# Fitting an antibody to a sigma-70 family factor

How can a binder grip a surface where charged, polar and oily side chains sit side by side? Covering the oily ones can pay, but burying a charge without a partner is costly. Here an antibody Fv faces that problem on a sigma-70 family RNA polymerase sigma factor from Bacillota. All structures and changes in binding described here are computed, not measured.

Target: LFSVACFLTVHEHSLAAALARLPEQTQEEIFLYYFQHLTQKEIGEQSGWTRSTIGRHIRLALKRLKEEMEVLSHE

Starting design: VH: QVQLQQPGTELVNPGASLKMSCKTSGYDIEYTYIHWVKQTPGQGLEWIGAIFLYNGETSYSQKFKGKATLTTDTSSSTAYMQLSSLTSEDSAVYYCARSTLSGFKYWGQGTSVTVSS VL: QIVLTQSPSSLAVSVGEKVTLSCKSSQSLAYEGKPVISLAWYQQKSGRSPKLLLHWASTRESGVPDRFTGSGSGTDFTLTISSVKAEDLAVYYCQQYYNMPSTFGGGTKLEIK

Co-folded model of the target and the binder:
Amino acid sequence: LFSVACFLTVHEHSLAAALARLPEQTQEEIFLYYFQHLTQKEIGEQSGWTRSTIGRHIRLALKRLKEEMEVLSHE
Amino acid sequence: QVQLQQPGTELVNPGASLKMSCKTSGYDIEYTYIHWVKQTPGQGLEWIGAIFLYNGETSYSQKFKGKATLTTDTSSSTAYMQLSSLTSEDSAVYYCARSTLSGFKYWGQGTSVTVSS
Amino acid sequence: QIVLTQSPSSLAVSVGEKVTLSCKSSQSLAYEGKPVISLAWYQQKSGRSPKLLLHWASTRESGVPDRFTGSGSGTDFTLTISSVKAEDLAVYYCQQYYNMPSTFGGGTKLEIK
């Protein structure tokens, strides 16, 4: 498995397709936070960023994911 | 694809400052962290710091605070590192790298800096 | 900061031999109850930039041959090359990205007899 989108293709096609439209790092942030259950502090420690910075990145990622899900729902 | 382009060689005088570039291309430029790594034969690979291209936020290794300054020009997709007050100890190869949360996947070719004595 | 100690510092082997490189961390790189381990392996050929081979200790990057495998838990990690090829001549580095500052091992130089 090379990305979160590849993992999710087995389980949920529309979510996987939306994730695949996101930048690679954004996909990894979502994977680590929501699927591997790392805390934002733990993710920040990996990337050299504070917990608050990772929190902001994850919020941006979710906003972007919501937008991509809406695009796919109208197709 | 993702590429990082760095100048190859810089020869500089002691005491000077040097600003080197890392031009990135490819997708995801808005969500790109650019990391800088120093390599010397005696000390190997050392992380210097990182900059988030989206908003210019920086993080520095304590060792390099005051020595290195990271900036960005998002209109040209270029990150910069300035080294101040150069000494022979700053002679090294300097890489920029683009991370994912699974390590440094994309590397520039490195800038070889020689500080003349 | 986390210290990574690689061994051996260098070795020479013949084409086709199995090679095992060690990386030991001064503290655990694992997250309790979670499968993610924040260790990467890099290959660096002379005059070239490092190339990411493995992340999360054992996950191969796309395009990395099957002969490269990683293993380990917590503090003790290995990179294994099951049948060395001449093109594997390089220095191999481990890197922890468990916390800041990210640090690298001192490297293992692999030579081909």

Each chain is numbered sequentially. The starting design is the current lead until a trial improves on it.

## Heavy Y27R + Y33P

The starting design has no reliable pose, so its contacts are unknown. What happens when CDR-H1 trades two tyrosines for arginine and proline?

Result: Predicted binding is essentially unchanged, and neither mutation is kept. Heavy Arg27 hydrogen-bonds to the backbone of target Arg21 and heavy Pro33 meets target Gln25, apparently to little benefit.

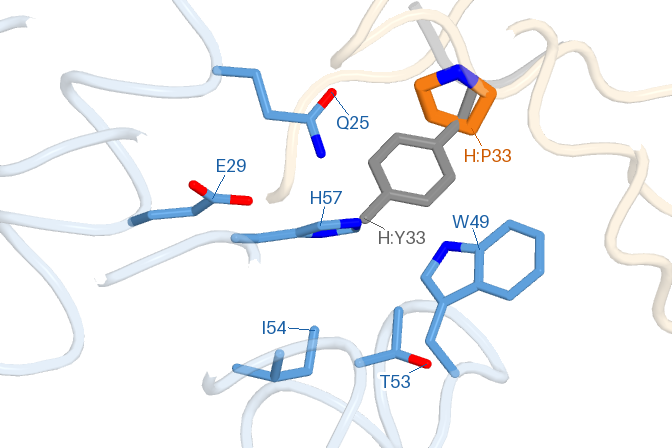
Heavy Y33P near target Gln25, Glu29 and Trp49, with the old side chain gray, the new one orange and target residues blue. Throughout, dashed lines are the polar contacts of just the one model drawn; the text follows the consensus of the predictions, so the two can differ.

## Heavy Y106N + light S38F

With contacts still undefined, what comes of shrinking heavy Tyr106 in CDR-H3 while enlarging light Ser38 in CDR-L1?

Result: Predicted binding improves, and both mutations enter the current lead. Light Phe38 rests against target Leu38 and Gln46, while heavy Asn106 makes no lasting contact. The ring may cover an oily patch, though this trial cannot divide the credit.

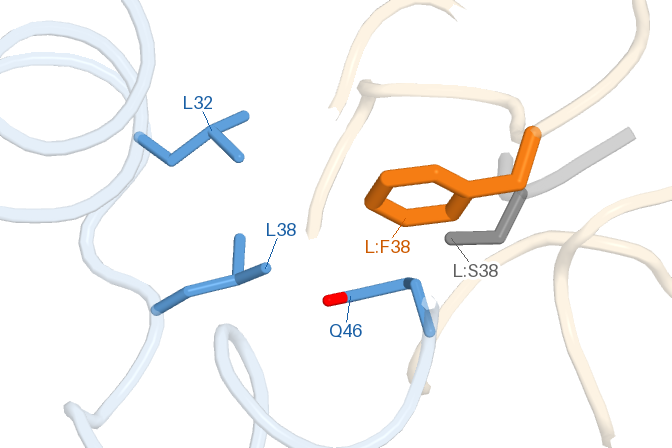
Light S38F with target Leu32, Leu38 and Gln46.

## Light R60K

Light Arg60 in CDR-L2 has no stable target contact. How does lysine compare?

Result: Predicted affinity holds level, so arginine stays. Lysine is also out of contact, which probably explains the tie, although heavy Tyr33 gains a hydrogen bond to the backbone of target Gly48.

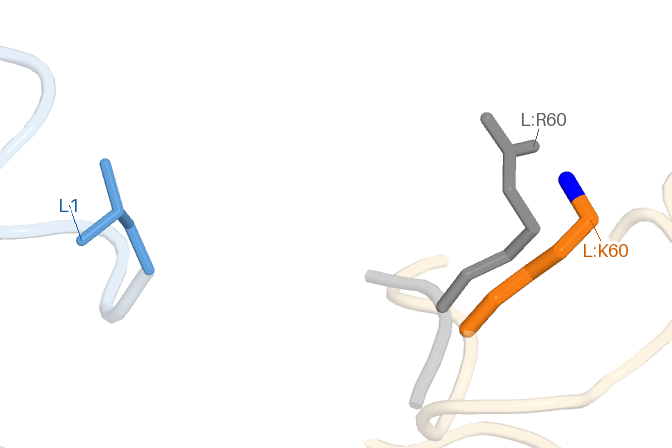
Light R60K with target Leu1.

## Heavy R98M + light K34Y

Heavy Arg98 in CDR-H3 forms a salt bridge with target Glu24. Light Lys34 in CDR-L1 forms one with target Glu42, lies against His37 and Leu38, and hydrogen-bonds to the His37 backbone. What do neutral replacements do?

Result: Predicted affinity falls sharply, and the pair is dropped. No dependable pose remains. Losing two partners for the target's glutamates is a likely cause, but their shares are unknown.

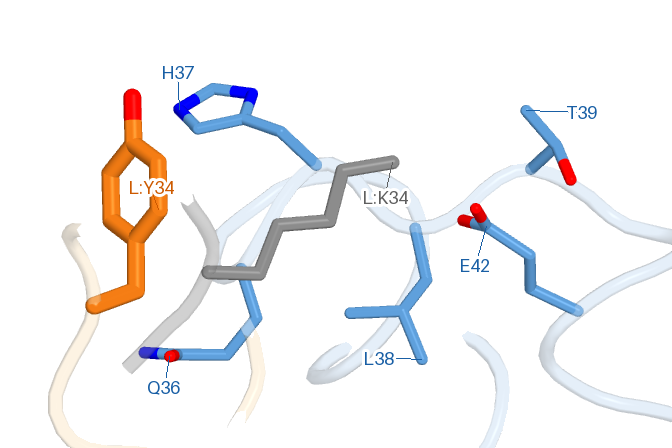
Light K34Y, overlaid on the current lead's pose, with target His37, Leu38 and Glu42.

## Heavy Y33M

Heavy Tyr33 in CDR-H1 lies against target Gly48 and Trp49. How does methionine fare there?

Result: The modelled interaction gets much stronger, and Met33 joins the current lead. It keeps the Trp49 contact. Light Tyr97 gains a backbone hydrogen bond to target Gln46, while light Tyr31 loses its bond to target Glu45. A flexible chain may fit the tryptophan better than a rigid ring does.

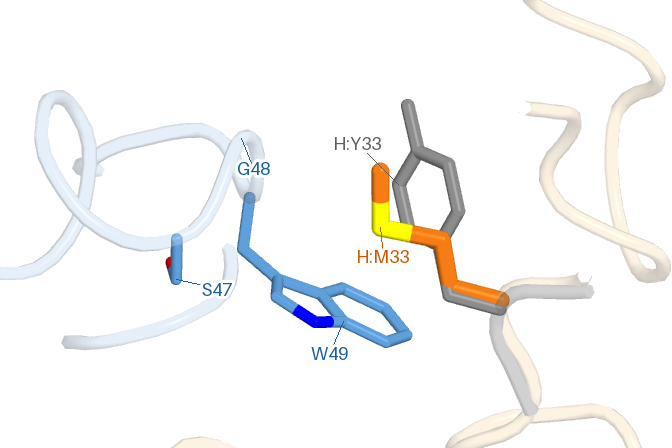
Heavy Y33M with target Ser47, Gly48 and Trp49.

## Heavy L101P

Heavy Leu101 in CDR-H3 touches target Gln25, Glu28, Glu29, Leu32 and Ser47, and its backbone hydrogen-bonds to Glu28. What does proline change?

Result: Predicted binding is about the same, and leucine stays. Proline still touches Gln25, Glu28 and Leu32, but its backbone bonds to Gln46 instead. The backbone of heavy Ser102 now bonds to Glu28, perhaps compensating for proline's missing amide hydrogen.

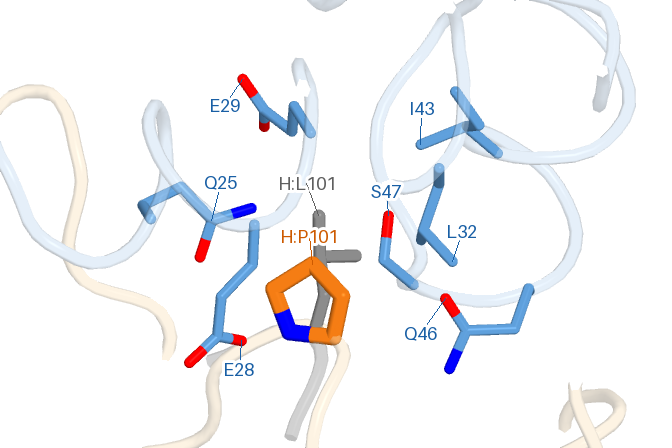
Heavy L101P with target Gln25, Glu28, Leu32 and Gln46.

## Heavy Y31R + Y54F

Heavy Tyr31 in CDR-H1 sits against target Pro23 and His57, while heavy Tyr54 in CDR-H2 grazes target Trp49 and Thr53. What follows from arginine and phenylalanine?

Result: Predicted binding is greatly reduced, so neither is kept. Arg31 retains both contacts and hydrogen-bonds to target Thr26, but Phe54 loses touch, and heavy Glu30 loses its salt bridge with target Arg56. That loss may matter, though neither mutation can be singled out.

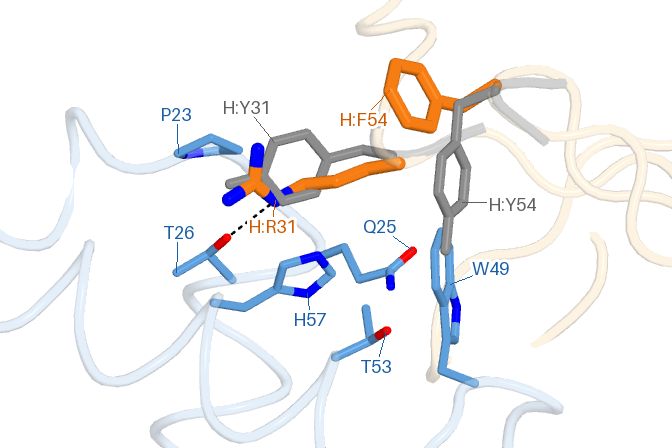
Heavy Y31R + Y54F with target Pro23, Thr26, Trp49, Thr53 and His57.

## Heavy M33Y + light W56L

Heavy Met33 contacts target Trp49, and light Trp56 in CDR-L2 covers target Glu28, Phe31 and Leu32. What if the first returns to tyrosine and the second becomes leucine?

Result: The modelled interaction weakens greatly, with no reliable pose, and the current lead stands. Undoing Y33M probably contributes, so the cost of losing the tryptophan is uncertain.

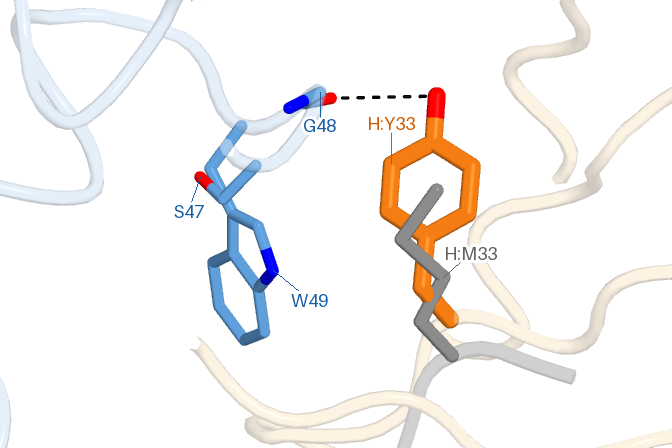
Heavy M33Y with target Ser47, Gly48 and Trp49.

## Heavy Y31S

What happens when heavy Tyr31, against target Pro23 and His57, shrinks to serine?

Result: Predicted affinity drops steeply, and tyrosine stays. Serine touches target Gln25 instead. Heavy Tyr54 settles against target Trp49, but heavy Met33 leaves it, and the bridge from heavy Glu30 to target Arg56 disappears. Since the arginine variant also lacks that bridge, the ring may help position the loop.

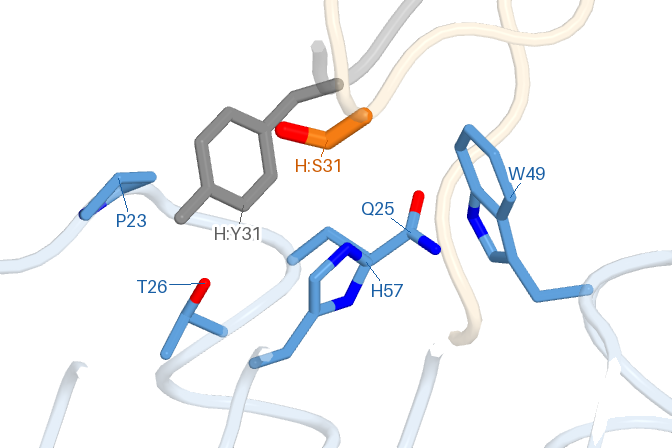
Heavy Y31S with target Pro23, Gln25 and His57.

## Light V36I

Light Val36 in CDR-L1 touches target Leu32 and Gln36, with a backbone hydrogen bond to the latter. Does an extra carbon matter?

Result: Predicted binding hardly moves, so valine remains. Isoleucine touches the same residues without the hydrogen bond. Light Pro35 leaves target Gln36 while light Tyr31 meets target Gln46, possibly an even trade.

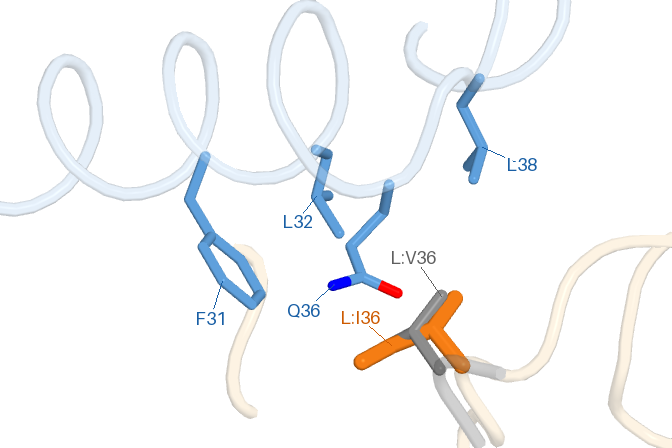
Light V36I with target Leu32 and Gln36.

## Light Y31F

Light Tyr31 in CDR-L1 lies on target Leu38 and Glu42 and hydrogen-bonds to the Glu42 backbone. What does removing its hydroxyl do?

Result: The modelled interaction is about as strong, and tyrosine is retained. Phenylalanine contacts Leu38, Glu42 and Gln46 without the bond, suggesting that the ring does most of the work.

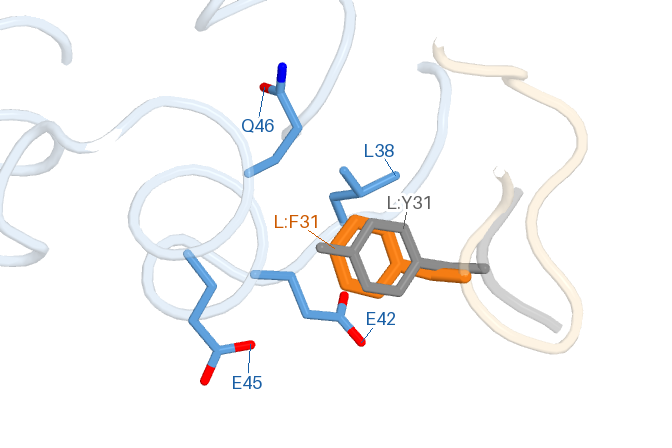
Light Y31F with target Leu38, Glu42 and Gln46.

## Light K34F

Light Lys34 engages target His37 and Leu38 and pairs with Glu42. How does phenylalanine compare?

Result: Predicted binding is much reduced, and lysine stays. As with the tyrosine variant, no trustworthy pose emerges. A ring can supply neither the salt bridge nor the hydrogen bond to the His37 backbone, which likely explains the loss.

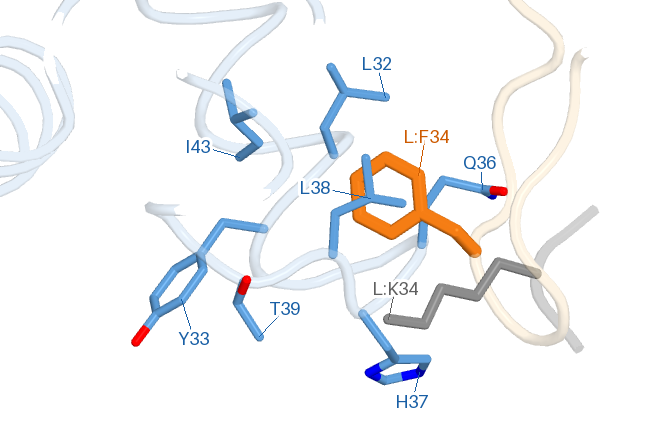
Light K34F, overlaid on the current lead's pose, with target Gln36, His37 and Leu38.

## Heavy S102L + light Y97T

Heavy Ser102 in CDR-H3 hydrogen-bonds to target Glu28, and the backbone of light Tyr97 in CDR-L3 bonds to target Gln46. What do leucine and threonine bring?

Result: Predicted affinity rises, and the current lead takes both. Thr97 keeps the backbone bond. Leu102 and heavy Thr100 press against Glu28, heavy Met33 reaches target Gly48, and the heavy Leu101 backbone bonds to Gln46. CDR-L1 gives up some contacts with target Gln36 and Glu42. Closer seating of CDR-H3 may explain the gain, but neither mutation is tested alone.

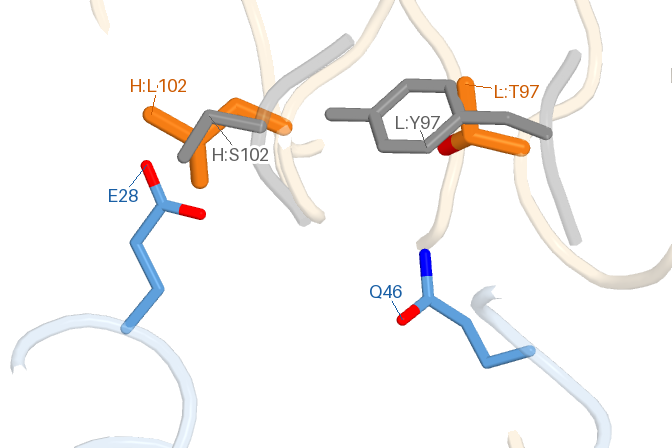
Heavy S102L + light Y97T with target Glu28 and Gln46.

## Light Y31V + F38R

Light Tyr31 now touches target Leu38, Glu42 and Gln46, bonding to the Gln46 backbone. Light Phe38 covers target Leu32, Leu38 and Gln46. What happens with valine and arginine?

Result: The modelled interaction becomes far weaker, and both are discarded. Val31 only brushes Glu42 and Gln46, and Arg38 touches just Gln46. Heavy Leu101 and light Thr97 lose their backbone bonds to Gln46. Uncovering the target's leucines is a plausible cause.

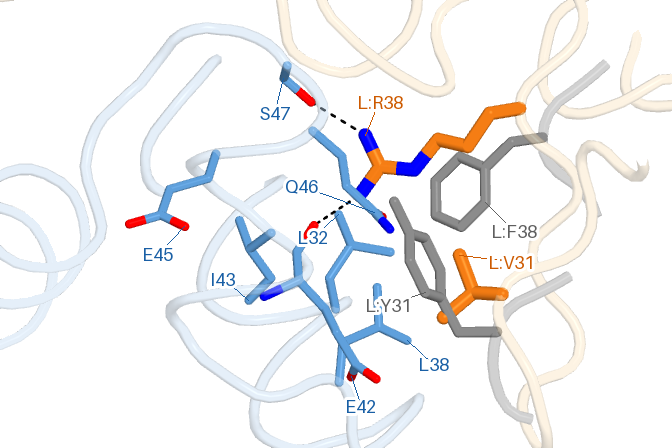
Light Y31V + F38R with target Leu32, Leu38, Glu42 and Gln46.

## Heavy F52K

Heavy Phe52 in CDR-H2 rests on target Trp49. What does lysine do there?

Result: Predicted binding shows no clear change, so phenylalanine stays. Lysine also lies along Trp49 and adds a hydrogen bond to the target Gly48 backbone, perhaps offsetting the lost ring.

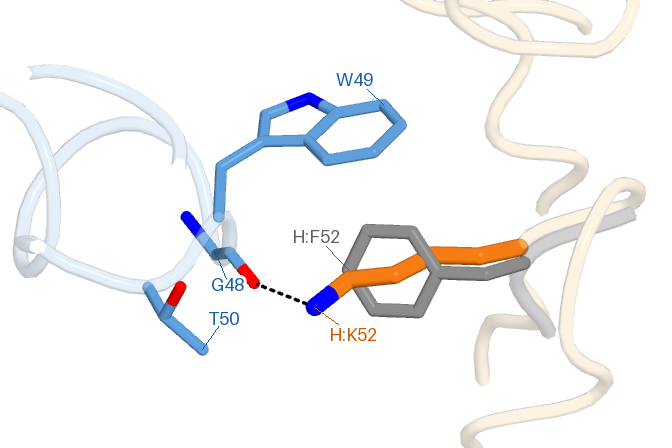
Heavy F52K with target Gly48, Trp49 and Thr50.

## Light F38S

What happens if light Phe38, spanning target Leu32, Leu38 and Gln46, returns to serine?

Result: Predicted affinity falls, and phenylalanine is kept. Serine scarcely reaches Gln46, and heavy Leu101 loses its backbone bond to that residue. Neighbouring CDR-L1 residues rearrange and pick up some contacts, but apparently cannot replace the ring's cover of the leucines.

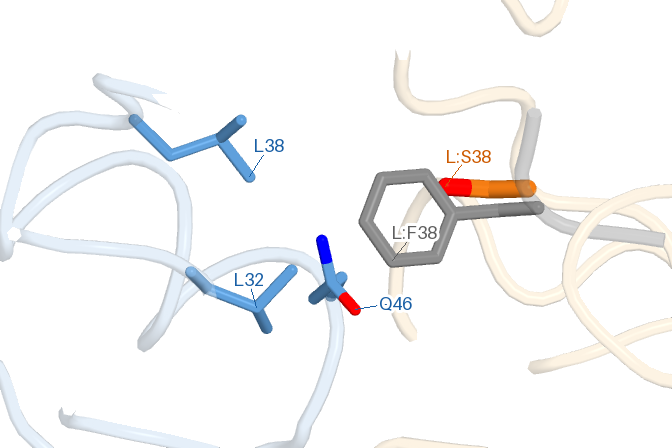
Light F38S with target Leu32, Leu38 and Gln46.

## Light Y31W

Light Tyr31 contacts target Leu38, Glu42 and Gln46 and bonds to the Gln46 backbone. How does a larger ring fare?

Result: Predicted binding is effectively unchanged, and tyrosine remains. Tryptophan covers the same residues without the hydrogen bond, again suggesting that aromatic surface is what counts.

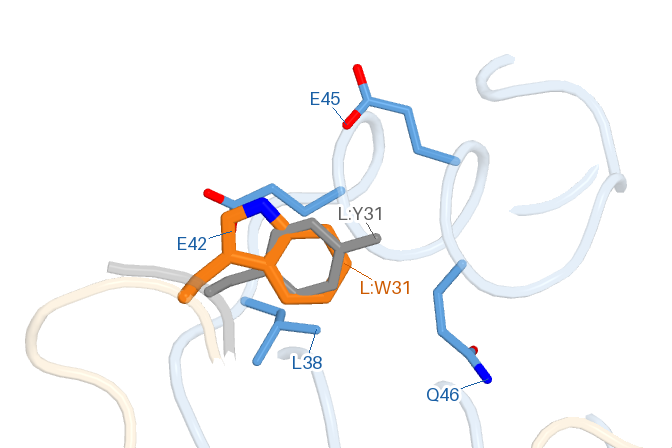
Light Y31W with target Leu38, Glu42 and Gln46.

## What this target wants

The best design carries heavy Y33M + S102L + Y106N and light S38F + Y97T. It has a confidently modelled interface and far better predicted binding than the start.

Final design: VH: QVQLQQPGTELVNPGASLKMSCKTSGYDIEYTMIHWVKQTPGQGLEWIGAIFLYNGETSYSQKFKGKATLTTDTSSSTAYMQLSSLTSEDSAVYYCARSTLLGFKNWGQGTSVTVSS VL: QIVLTQSPSSLAVSVGEKVTLSCKSSQSLAYEGKPVIFLAWYQQKSGRSPKLLLHWASTRESGVPDRFTGSGSGTDFTLTISSVKAEDLAVYYCQQTYNMPSTFGGGTKLEIK

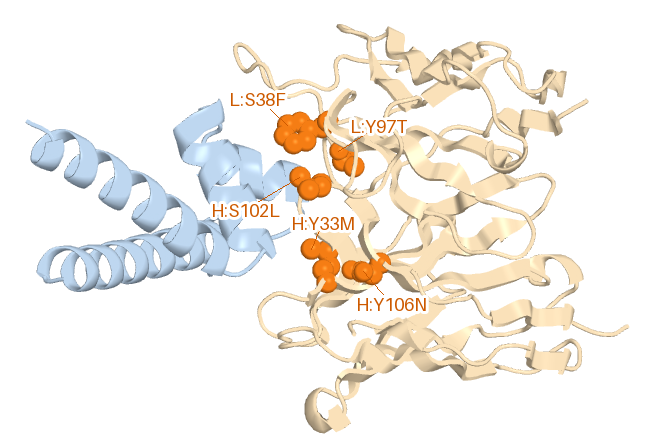
The final complex, with the target pale blue, the binder pale orange and side chains that differ from the start as orange spheres.

The predictions favor positive charge opposite the target's glutamates. Light Lys34 pairs with Glu42, while heavy Arg98 and Lys105 pair with Glu24, though only Lys34 is tested alone.

They also favor covering the target's nonpolar surfaces: light Phe38 and Trp56 around Leu32, heavy Tyr31 against Pro23 and His57, and flexible heavy Met33 beside Trp49. At light position 31, tyrosine, phenylalanine and tryptophan serve about equally. Heavy Thr100, Leu101 and Leu102 surround target Glu28, and the backbones of heavy Leu101 and light Thr97 hold target Gln46. Proline at heavy 101, lysine at heavy 52 and isoleucine at light 36 are tolerated without gain.

The changes to avoid, by these predictions, are a ring in place of light Lys34, a return to tyrosine at heavy 33, and shrinking heavy Tyr31 or light Phe38 to serine.